Side-chain swaps in a minibinder against a bacterial SRPBCC family protein

The surface covered by this binder, on a bacterial SRPBCC family protein, consisted of a helical stretch rich in alanine and leucine, a neighboring strand region with a phenylalanine, and loops offering backbone groups and an aspartate. The 64-residue minibinder lay across it with two helices. All structures and binding effects described here were computed, and none was measured.

Target sequence: MEIKKAVTVLKSPEELYRYWRKFDMLPNFMKNLEAVTPLGDRRSHWRAKGPAAQVFEWDAEITEDQINERIAWRSLEGADVEQAGAVTFKKAPGDRGTEVRVRMEYNAPGGKLGAAAAKLIGDDPGTRVYEDLRRFKALMETGEIPVNNGEPARPK

Starting binder: QKYSEKDLRRLKFLLKMMIRYQNAYFRSIRRGASKKKIEKALKLFLKYEKLLAEKYEEMMKKAQ

Co-folded model of the target and the binder:
């Protein structure tokens, strides 16, 4: 399955890239990501809640790192869920901030039936990715993280 | 049309159980568990897959 979501953030590509590149900081805005633990410069261990709060764990490796422009990563062998992702930071024309685009590819737990059921309960990965991008926008622009969708909260 | 809270709660439970046993099945294969343990996990996954499919179809019919 493929997910593409984007938000515009009123910060420079450099600031946004610098934050995102610290993968252990991603849980600060990714609600269902419990932890990312560095295993080296380009490798990390991820622990997250998938659909219906099921815990998934995997190791990932950065496959592309274009400073201030793009980061790509992929799960390694033995992952609970195969997935790959990329984020790009492109300055919008006319001082309108930076367009942050995320592309994710993944094998849905429970296949097509699982994906359909997750969407019905509002817990599909596409909805999660978009809500996480909105949290990232709020965090970078204000220094606050929404406690629920749309309400600001202070970072820990 | 919106679905009832009861139906959504049941659907979520069945989804949870199906994914739980799918993970148990794949993890048991990766870890080289006994054939009996692998088969038990598979049976539970297939059980909840069927229950989830039936519940999902029931809810789709109600929405018509």
């Amino acid at each position: 399955m493929e997910i593409k979501k984007a938000v515009t953030v009123l910060k420079s590509p450099e600031e946004l890239y610098r934050y995102w590149r610290k993968f252990d900081m991603l849980p600060n805005f990714m609600k269902n990501l419990e932890a990312v633990t560095p295993l080296g410069d380009r490798r990390s261990h991820w622990r997250a809640k998938g659909p219906a709060a099921q815990v998934f764990e995997w190791d990932a490796e950065i496959t592309e790192d274009q400073i201030n422009e793009r980061i790509a990563w992929r799960s390694l062998e033995g992952a609970d869920v195969e997935q790959a992702g990329a984020v790009t930071f492109k300055k919008a024309p006319g001082d309108r901030g930076t367009e942050v685009r995320v592309r994710m590819e993944y094998n849905a737990p429970g296949g097509k039936l699982g994906a359909a059921a997750a969407k019905l309960i509002g817990d599909d990965p596409g909805t999660r990715v978009y809500e996480d991008l909105r949290r990232f926008k709020a965090l970078m622009e204000t220094g606050e993280i929404p406690v629920n969708n749309g309400e600001p909260a202070r970072p820990k | 049309q919106k679905y009832s809270e009861k139906d959504l709660r049941r659907l979520k439970f069945l989804l949870k159980m199906m994914i739980r046993y799918q993970n148990a099945y794949f993890r048991s294969i990766r870890r080289g568990a006994s054939k009996k343990k692998i088969e038990k996990a598979l049976k539970l996954f297939l059980k909840y897959e069927k229950l989830l499919a039936e519940k999902y179809e029931e809810m789709m019919k109600k929405a018509q």

Each variant was built on the best design so far, called the baseline, and compared with it. Swaps always refer to binder residues.

Variant 1. The swap p.Asn23Leu replaced an asparagine in the first helix that rested against target Phe56. With it, the binder was predicted to hold the target more firmly. Leu23 kept the Phe56 contact and also reached target Gln54 and Asp80. Leucine is close to asparagine in size but nonpolar, so it probably made a better partner for the aromatic ring. This variant became the baseline.

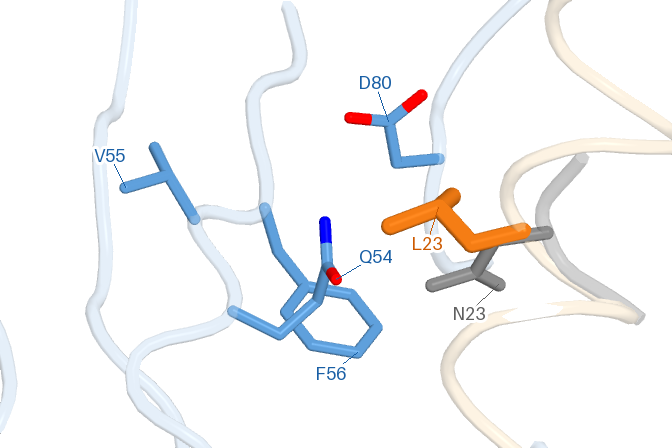
The p.Asn23Leu site, with the old side chain in gray, the new one in orange, and target Gln54, Val55, Phe56 and Asp80 in blue. Throughout, dashed lines are the polar contacts of just the one model drawn; the text follows the consensus of the predictions, so the two can differ.

Variant 2. In p.Leu15Met/p.Glu49Phe, the outgoing leucine lay against target Gly114, Ala117 and Ala118, while the glutamate, in the second helix, grazed target Leu113. Predicted affinity came out about even with the baseline. Met15 touched target Ala117, Ala118 and Ile121, and Phe49 settled against target Gly110 and Leu113. Either both swaps mattered little or they offset each other. Neither was kept.

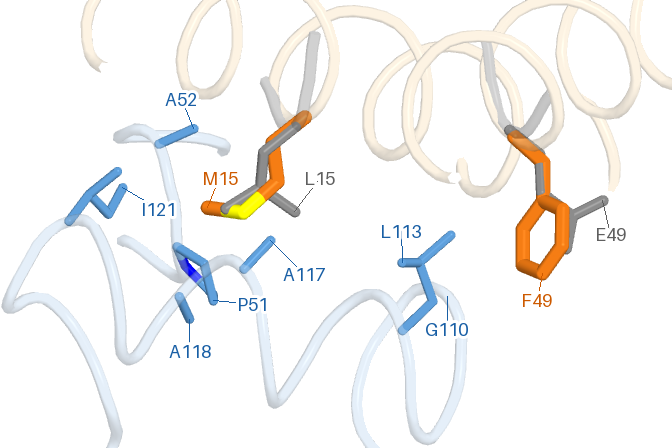
The p.Leu15Met/p.Glu49Phe sites, with target residues including Gly110, Leu113, Ala117, Ala118 and Ile121.

Variant 3. The pair p.Leu23Gln/p.Tyr56Trp changed the new leucine beside target Phe56 and a second-helix tyrosine that covered target Leu113, Ala116 and Leu120. In the model, the pair seemed unfavorable to binding and was dropped. Gln23 still met target Phe56 and hydrogen-bonded to the backbone of target Val55. Trp56 added target Ala117 to the tyrosine's contacts, but binder Met60 lost target Leu120. Renewed polarity at position 23 or the bulkier ring at 56 could have been responsible.

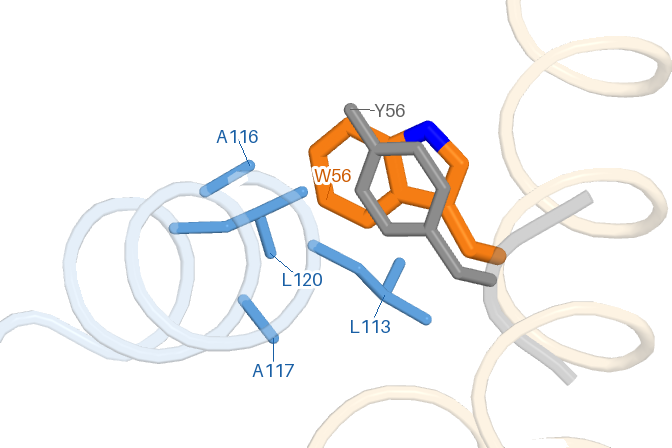
The p.Tyr56Trp site with target Leu113, Ala116, Ala117 and Leu120.

Variant 4. The swap p.Arg27Pro replaced a first-helix arginine that formed a salt bridge with target Asp80 and a hydrogen bond to the backbone of target Val55. With it applied, computed binding was greatly reduced. Pro27 made no lasting contact, binder Leu23 and Arg30 both lost target Asp80, and binder Ile19 lost target Phe56. Proline cannot replace arginine's polar bonds and lacks the backbone NH a helix uses, so it probably disturbed its neighbors too.

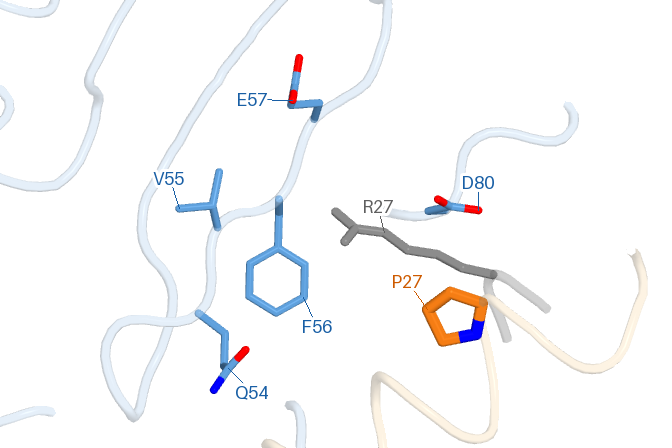
The p.Arg27Pro site with target Gln54, Val55, Phe56, Glu57 and Asp80.

Variant 5. Both swaps in p.Leu15Ser/p.Ile19Leu fell in the first helix, where Leu15 met target Gly114, Ala117 and Ala118, and Ile19 met target Phe56 and Pro109. The prediction flagged this pair as probably far looser than the baseline. The binder could not be placed reliably, so its new contacts were unknown. A small polar serine may have left the nonpolar patch uncovered, although the altered branching at position 19 could also have contributed.

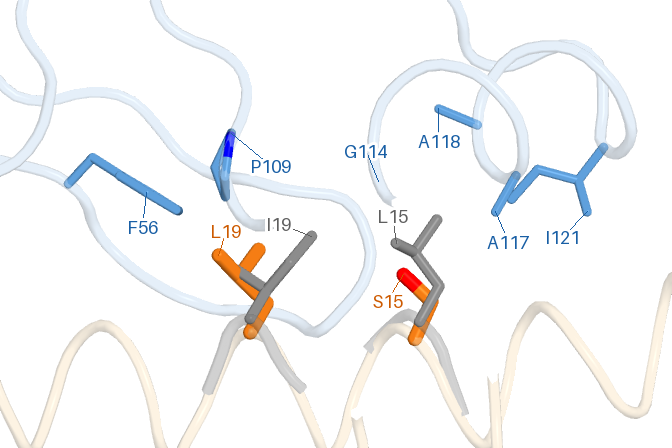
The p.Leu15Ser/p.Ile19Leu sites, laid onto the baseline pose, with target Phe56, Pro109, Gly114, Ala117, Ala118 and Ile121.

Variant 6. The pair p.Leu8Val/p.Leu52Lys replaced a first-helix leucine that brushed target Leu120 and Ile121, and a second-helix leucine seated on target Leu113 and Ala117. With both swaps, the binder was expected to hold the target much less firmly. No trustworthy complex emerged. A charged lysine against a nonpolar helix face was a plausible cause, but its effect was not separated from that of Val8.

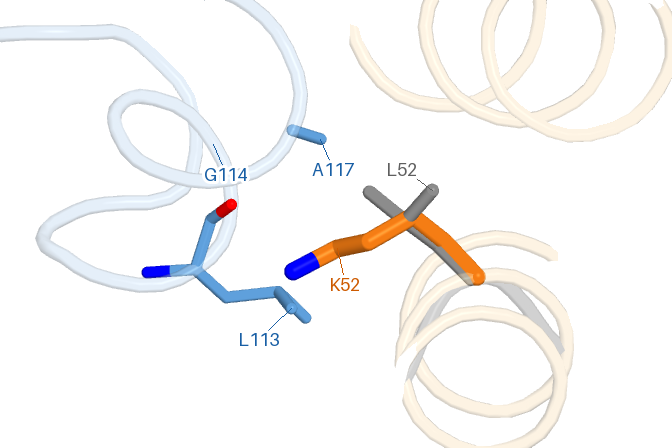
The p.Leu52Lys site, laid onto the baseline pose, with target Leu113, Gly114 and Ala117.

Variant 7. In p.Arg20Lys/p.Tyr56Arg, the first-helix arginine had only skimmed target Ala52 and Gln54, whereas the tyrosine had lain across target Leu113, Ala116 and Leu120. Set against the baseline, modelled affinity came out far behind, and the binder's position was uncertain. Arginine to lysine preserves charge, so the likelier cause was trading an aromatic ring for a charged group over nonpolar residues. Neither swap was tested alone.

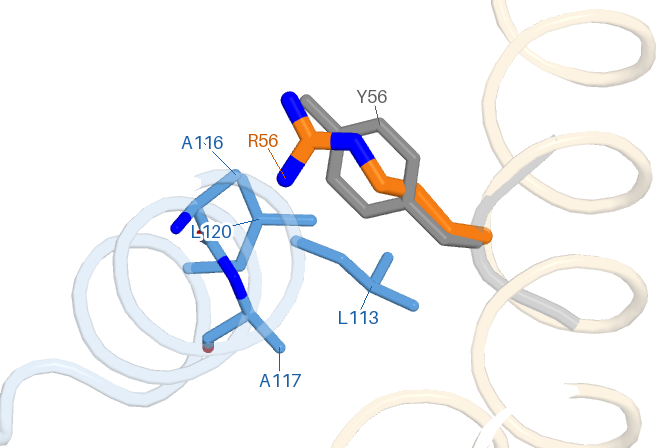
The p.Tyr56Arg site, laid onto the baseline pose, with target Leu113, Ala116, Ala117 and Leu120.

Variant 8. The single swap p.Leu8Tyr changed the leucine in light contact with target Leu120 and Ile121. Placed in the baseline, it seemed strongly unfavorable to predicted binding. The model gave no dependable arrangement, and the faint original contacts did not explain so large a loss. Perhaps the larger ring did not fit at the interface edge or within the binder's own fold.

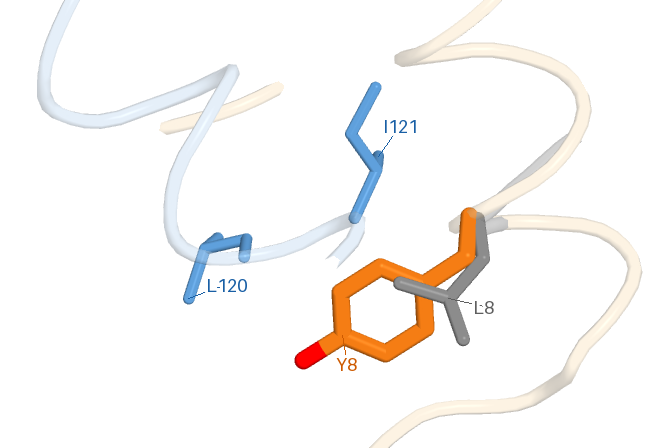
The p.Leu8Tyr site, laid onto the baseline pose, with target Leu120 and Ile121.

Variant 9. The pair p.Arg20His/p.Leu42Phe changed the arginine near target Ala52 and Gln54, plus a second-helix leucine with no regular target contact. With these applied, computed binding was sharply reduced. Neither new side chain engaged the target consistently, and the binder shifted position. The contacts offered no clear reason. Variant 7 had also removed Arg20, so an indirect role for it was possible, but both variants carried a second swap.

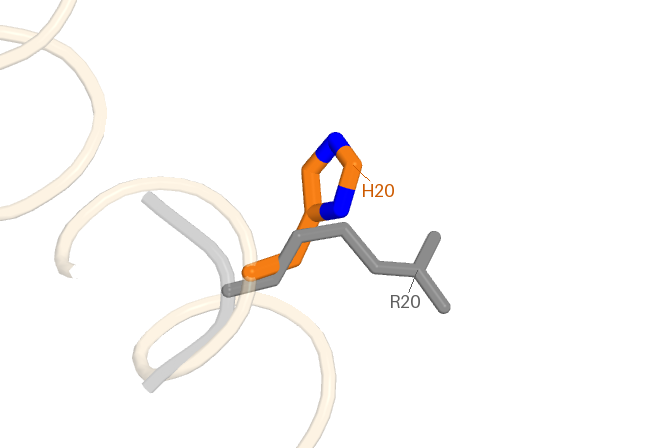
The p.Arg20His site, with the old binder laid onto the new pose and no target residue close enough to draw.

Variant 10. Two lysines changed in p.Lys12Tyr/p.Lys35Gln: Lys12, in the first helix, leaned on target Ile121, while Lys35, in the second, had no stable target partner. The prediction flagged the pair as probably tighter than the baseline. Tyr12 touched both target Ile121 and Ala52, binder Leu15 picked up target Ala52, and Gln35 stayed uninvolved. The ring may have helped by spanning the target's helix and adjacent loop, though it was not tested alone. Both swaps entered the baseline.

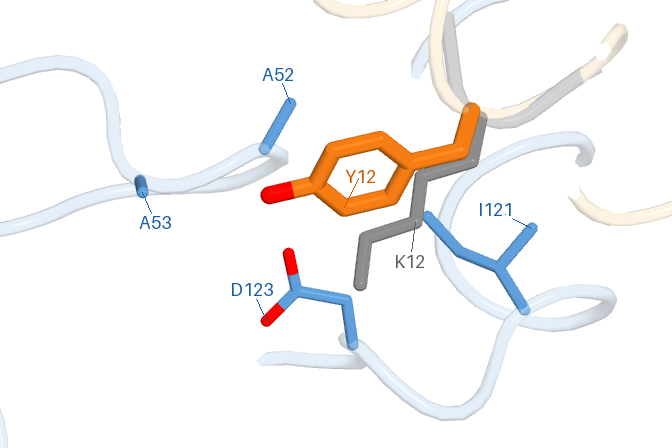
The p.Lys12Tyr site with target Ala52, Ala53, Ile121 and Asp123.

Variant 11. The swap p.Leu11Val changed a first-helix leucine nestled against target Ala117, Leu120 and Ile121. With it, the binder was predicted to hold the target far less firmly, and no reliable binding position was found. Valine is also nonpolar, but it is shorter and less suited to helices, so it probably could not fill the same space.

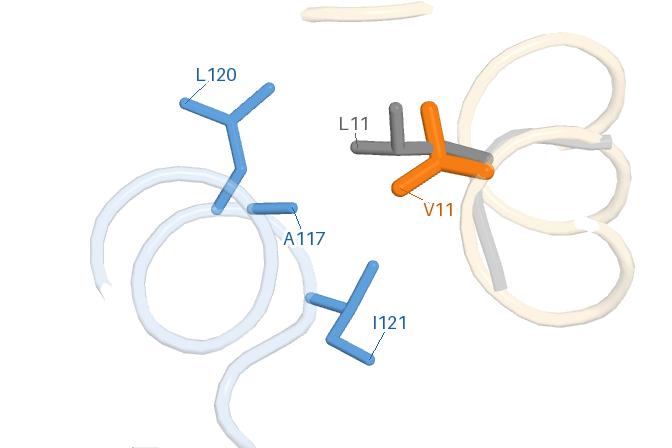
The p.Leu11Val site, laid onto the baseline pose, with target Ala117, Leu120 and Ile121.

Variant 12. In p.Lys40Phe, the old residue was a second-helix lysine with no persistent target contact. The variant's computed affinity came out roughly even with the baseline. Phe40 found no partner either, which suggested that nonpolar bulk added little at a site off the interface. The swap was not carried forward.

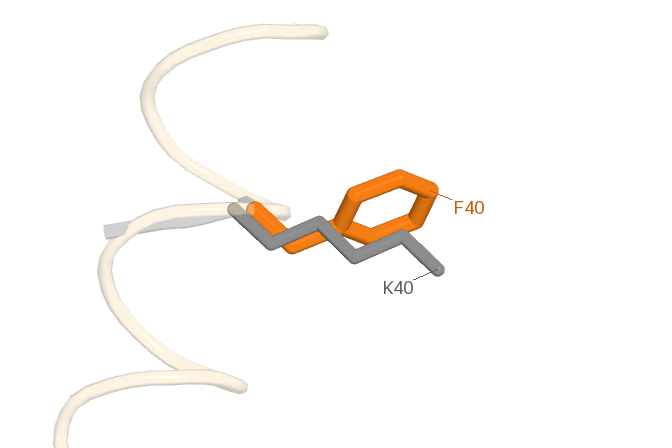
The p.Lys40Phe site, with no target residue close enough to draw.

Variant 13. The pair p.Leu11Val/p.Gln22Glu again changed the leucine on target Ala117, Leu120 and Ile121, along with a first-helix glutamine hydrogen-bonded to the backbone of target Gly110. The combination seemed highly unfavorable to modelled binding, and no new contacts could be assigned with confidence. Val11 had already caused a large loss alone, so this result said little about Glu22.

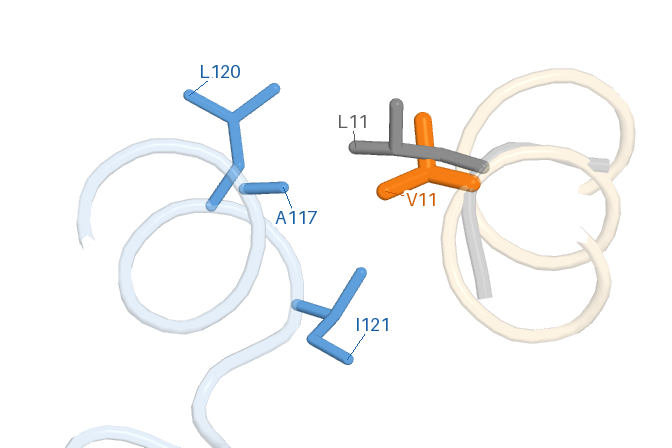
The p.Leu11Val site of this pair, laid onto the baseline pose, with target Ala117, Leu120 and Ile121.

Variant 14. The swap p.Leu15Phe replaced the leucine that now touched target Ala52, Gly114, Ala117 and Ala118. With it applied, predicted binding was greatly reduced. Phe15 kept the three helical partners, gave up Ala52 and reached target Pro51 and Ile121, while binder Leu11 lost target Ala117. The rigid ring may have been too bulky for this close fit, whereas the flexible methionine in variant 2 had apparently been accommodated.

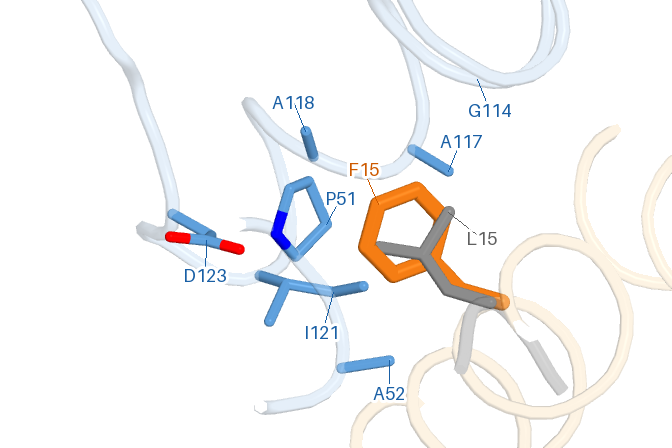
The p.Leu15Phe site, with target residues including Pro51, Ala52, Gly114, Ala117, Ala118 and Ile121.

Variant 15. In p.Leu52Arg, the outgoing leucine sat on target Leu113 and Ala117. The model flagged the variant as probably much looser than the baseline and could not settle on a bound position. As with the lysine in variant 6, burying a charge against nonpolar side chains was the likely cost, and here no second swap clouded the result.

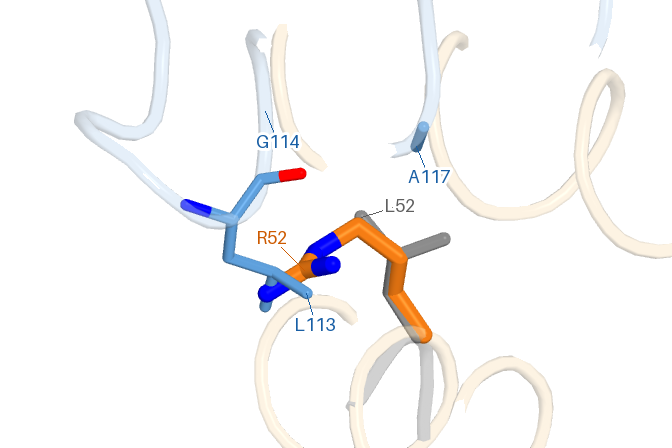
The p.Leu52Arg site, laid onto the baseline pose, with target Leu113, Gly114 and Ala117.

Variant 16. The pair p.Gln22Glu/p.Glu39Asp changed the glutamine bonded to the backbone of target Gly110 and a second-helix glutamate without a regular target partner. With these swaps, the binder was expected to hold the target far less firmly, and its placement was unresolved. Glutamine can donate a hydrogen bond to a backbone carbonyl, which charged glutamate cannot. That made Glu22 the main suspect, although Asp39 might also have weakened its helix.

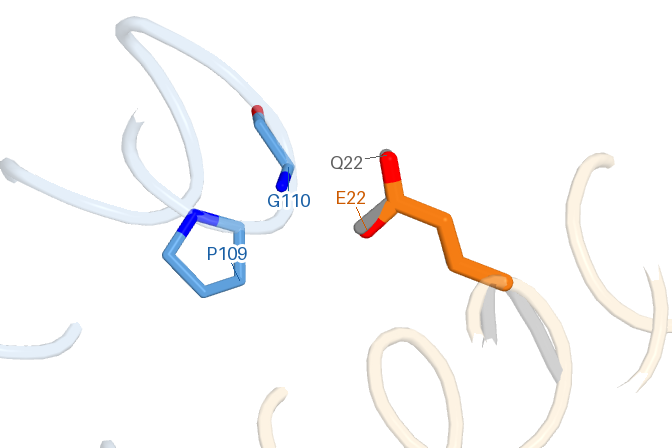
The p.Gln22Glu site, laid onto the baseline pose, with target Pro109 and Gly110.

Variant 17. The pair p.Phe26Lys/p.Glu54Asp changed one residue in each helix, neither in sustained contact with the target. Predicted affinity came out about level with the baseline. Lys26 formed a hydrogen bond to the backbone of target Asp80, while Asp54 stayed uninvolved. Competition from water may have left the new bond worth little, or the swaps may have cancelled. Neither was kept.

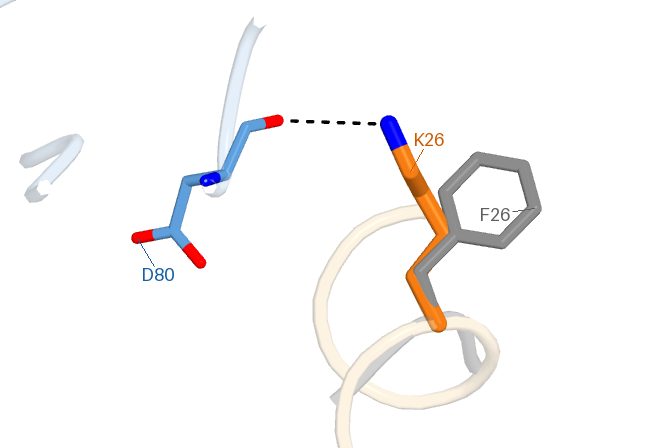
The p.Phe26Lys site with target Asp80.

The best design overall was variant 10, which carried p.Lys12Tyr/p.Asn23Leu/p.Lys35Gln relative to the start. It was predicted to bind far better than the starting binder, and its interface was modelled with confidence.

Final binder: QKYSEKDLRRLYFLLKMMIRYQLAYFRSIRRGASQKKIEKALKLFLKYEKLLAEKYEEMMKKAQ

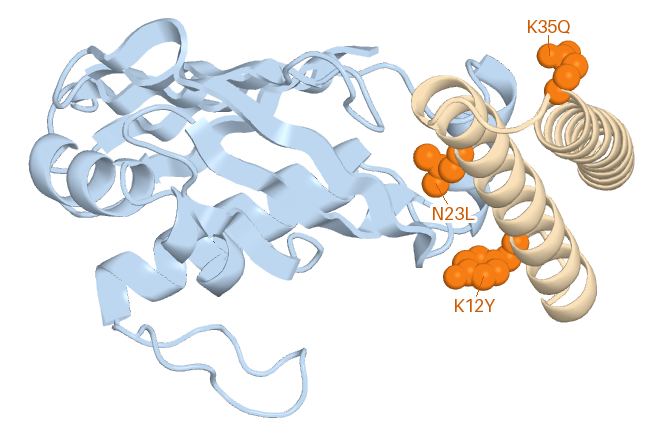
The whole final complex, with the target in pale blue, the binder in pale orange and the p.Lys12Tyr/p.Asn23Leu/p.Lys35Gln side chains as orange spheres.

The predictions favored a closely fitted nonpolar face against the target helix from Leu113 to Ile121. Binder Leu11, Leu15, Leu52 and Tyr56 carried that face, with further contacts from binder Tyr3, Ala53 and Met60. Leucine suited positions 11, 15 and 52, as well as the peripheral position 8. Tyrosine remained the choice at 56, and tyrosine at 12 was favored in the company of Gln35.

Around target Phe56, the favored arrangement used aliphatic side chains, binder Ile19 and Leu23. Its polar anchors were binder Gln22, an amide facing the backbone of target Gly110, and binder Arg27 and Arg30, positive charges paired with target Asp80.

The predictions argued against shortening binder position 11, placing aromatic rings at 8 or 15, putting proline at 27 and adding positive charge at 52. Paired swaps suggested, less directly, avoiding serine at 15, glutamate at 22 and arginine at 56, and leaving Arg20 in place. Extra contacts alone did not guarantee a predicted gain: the models favored side chains whose size and polarity matched the patch they covered.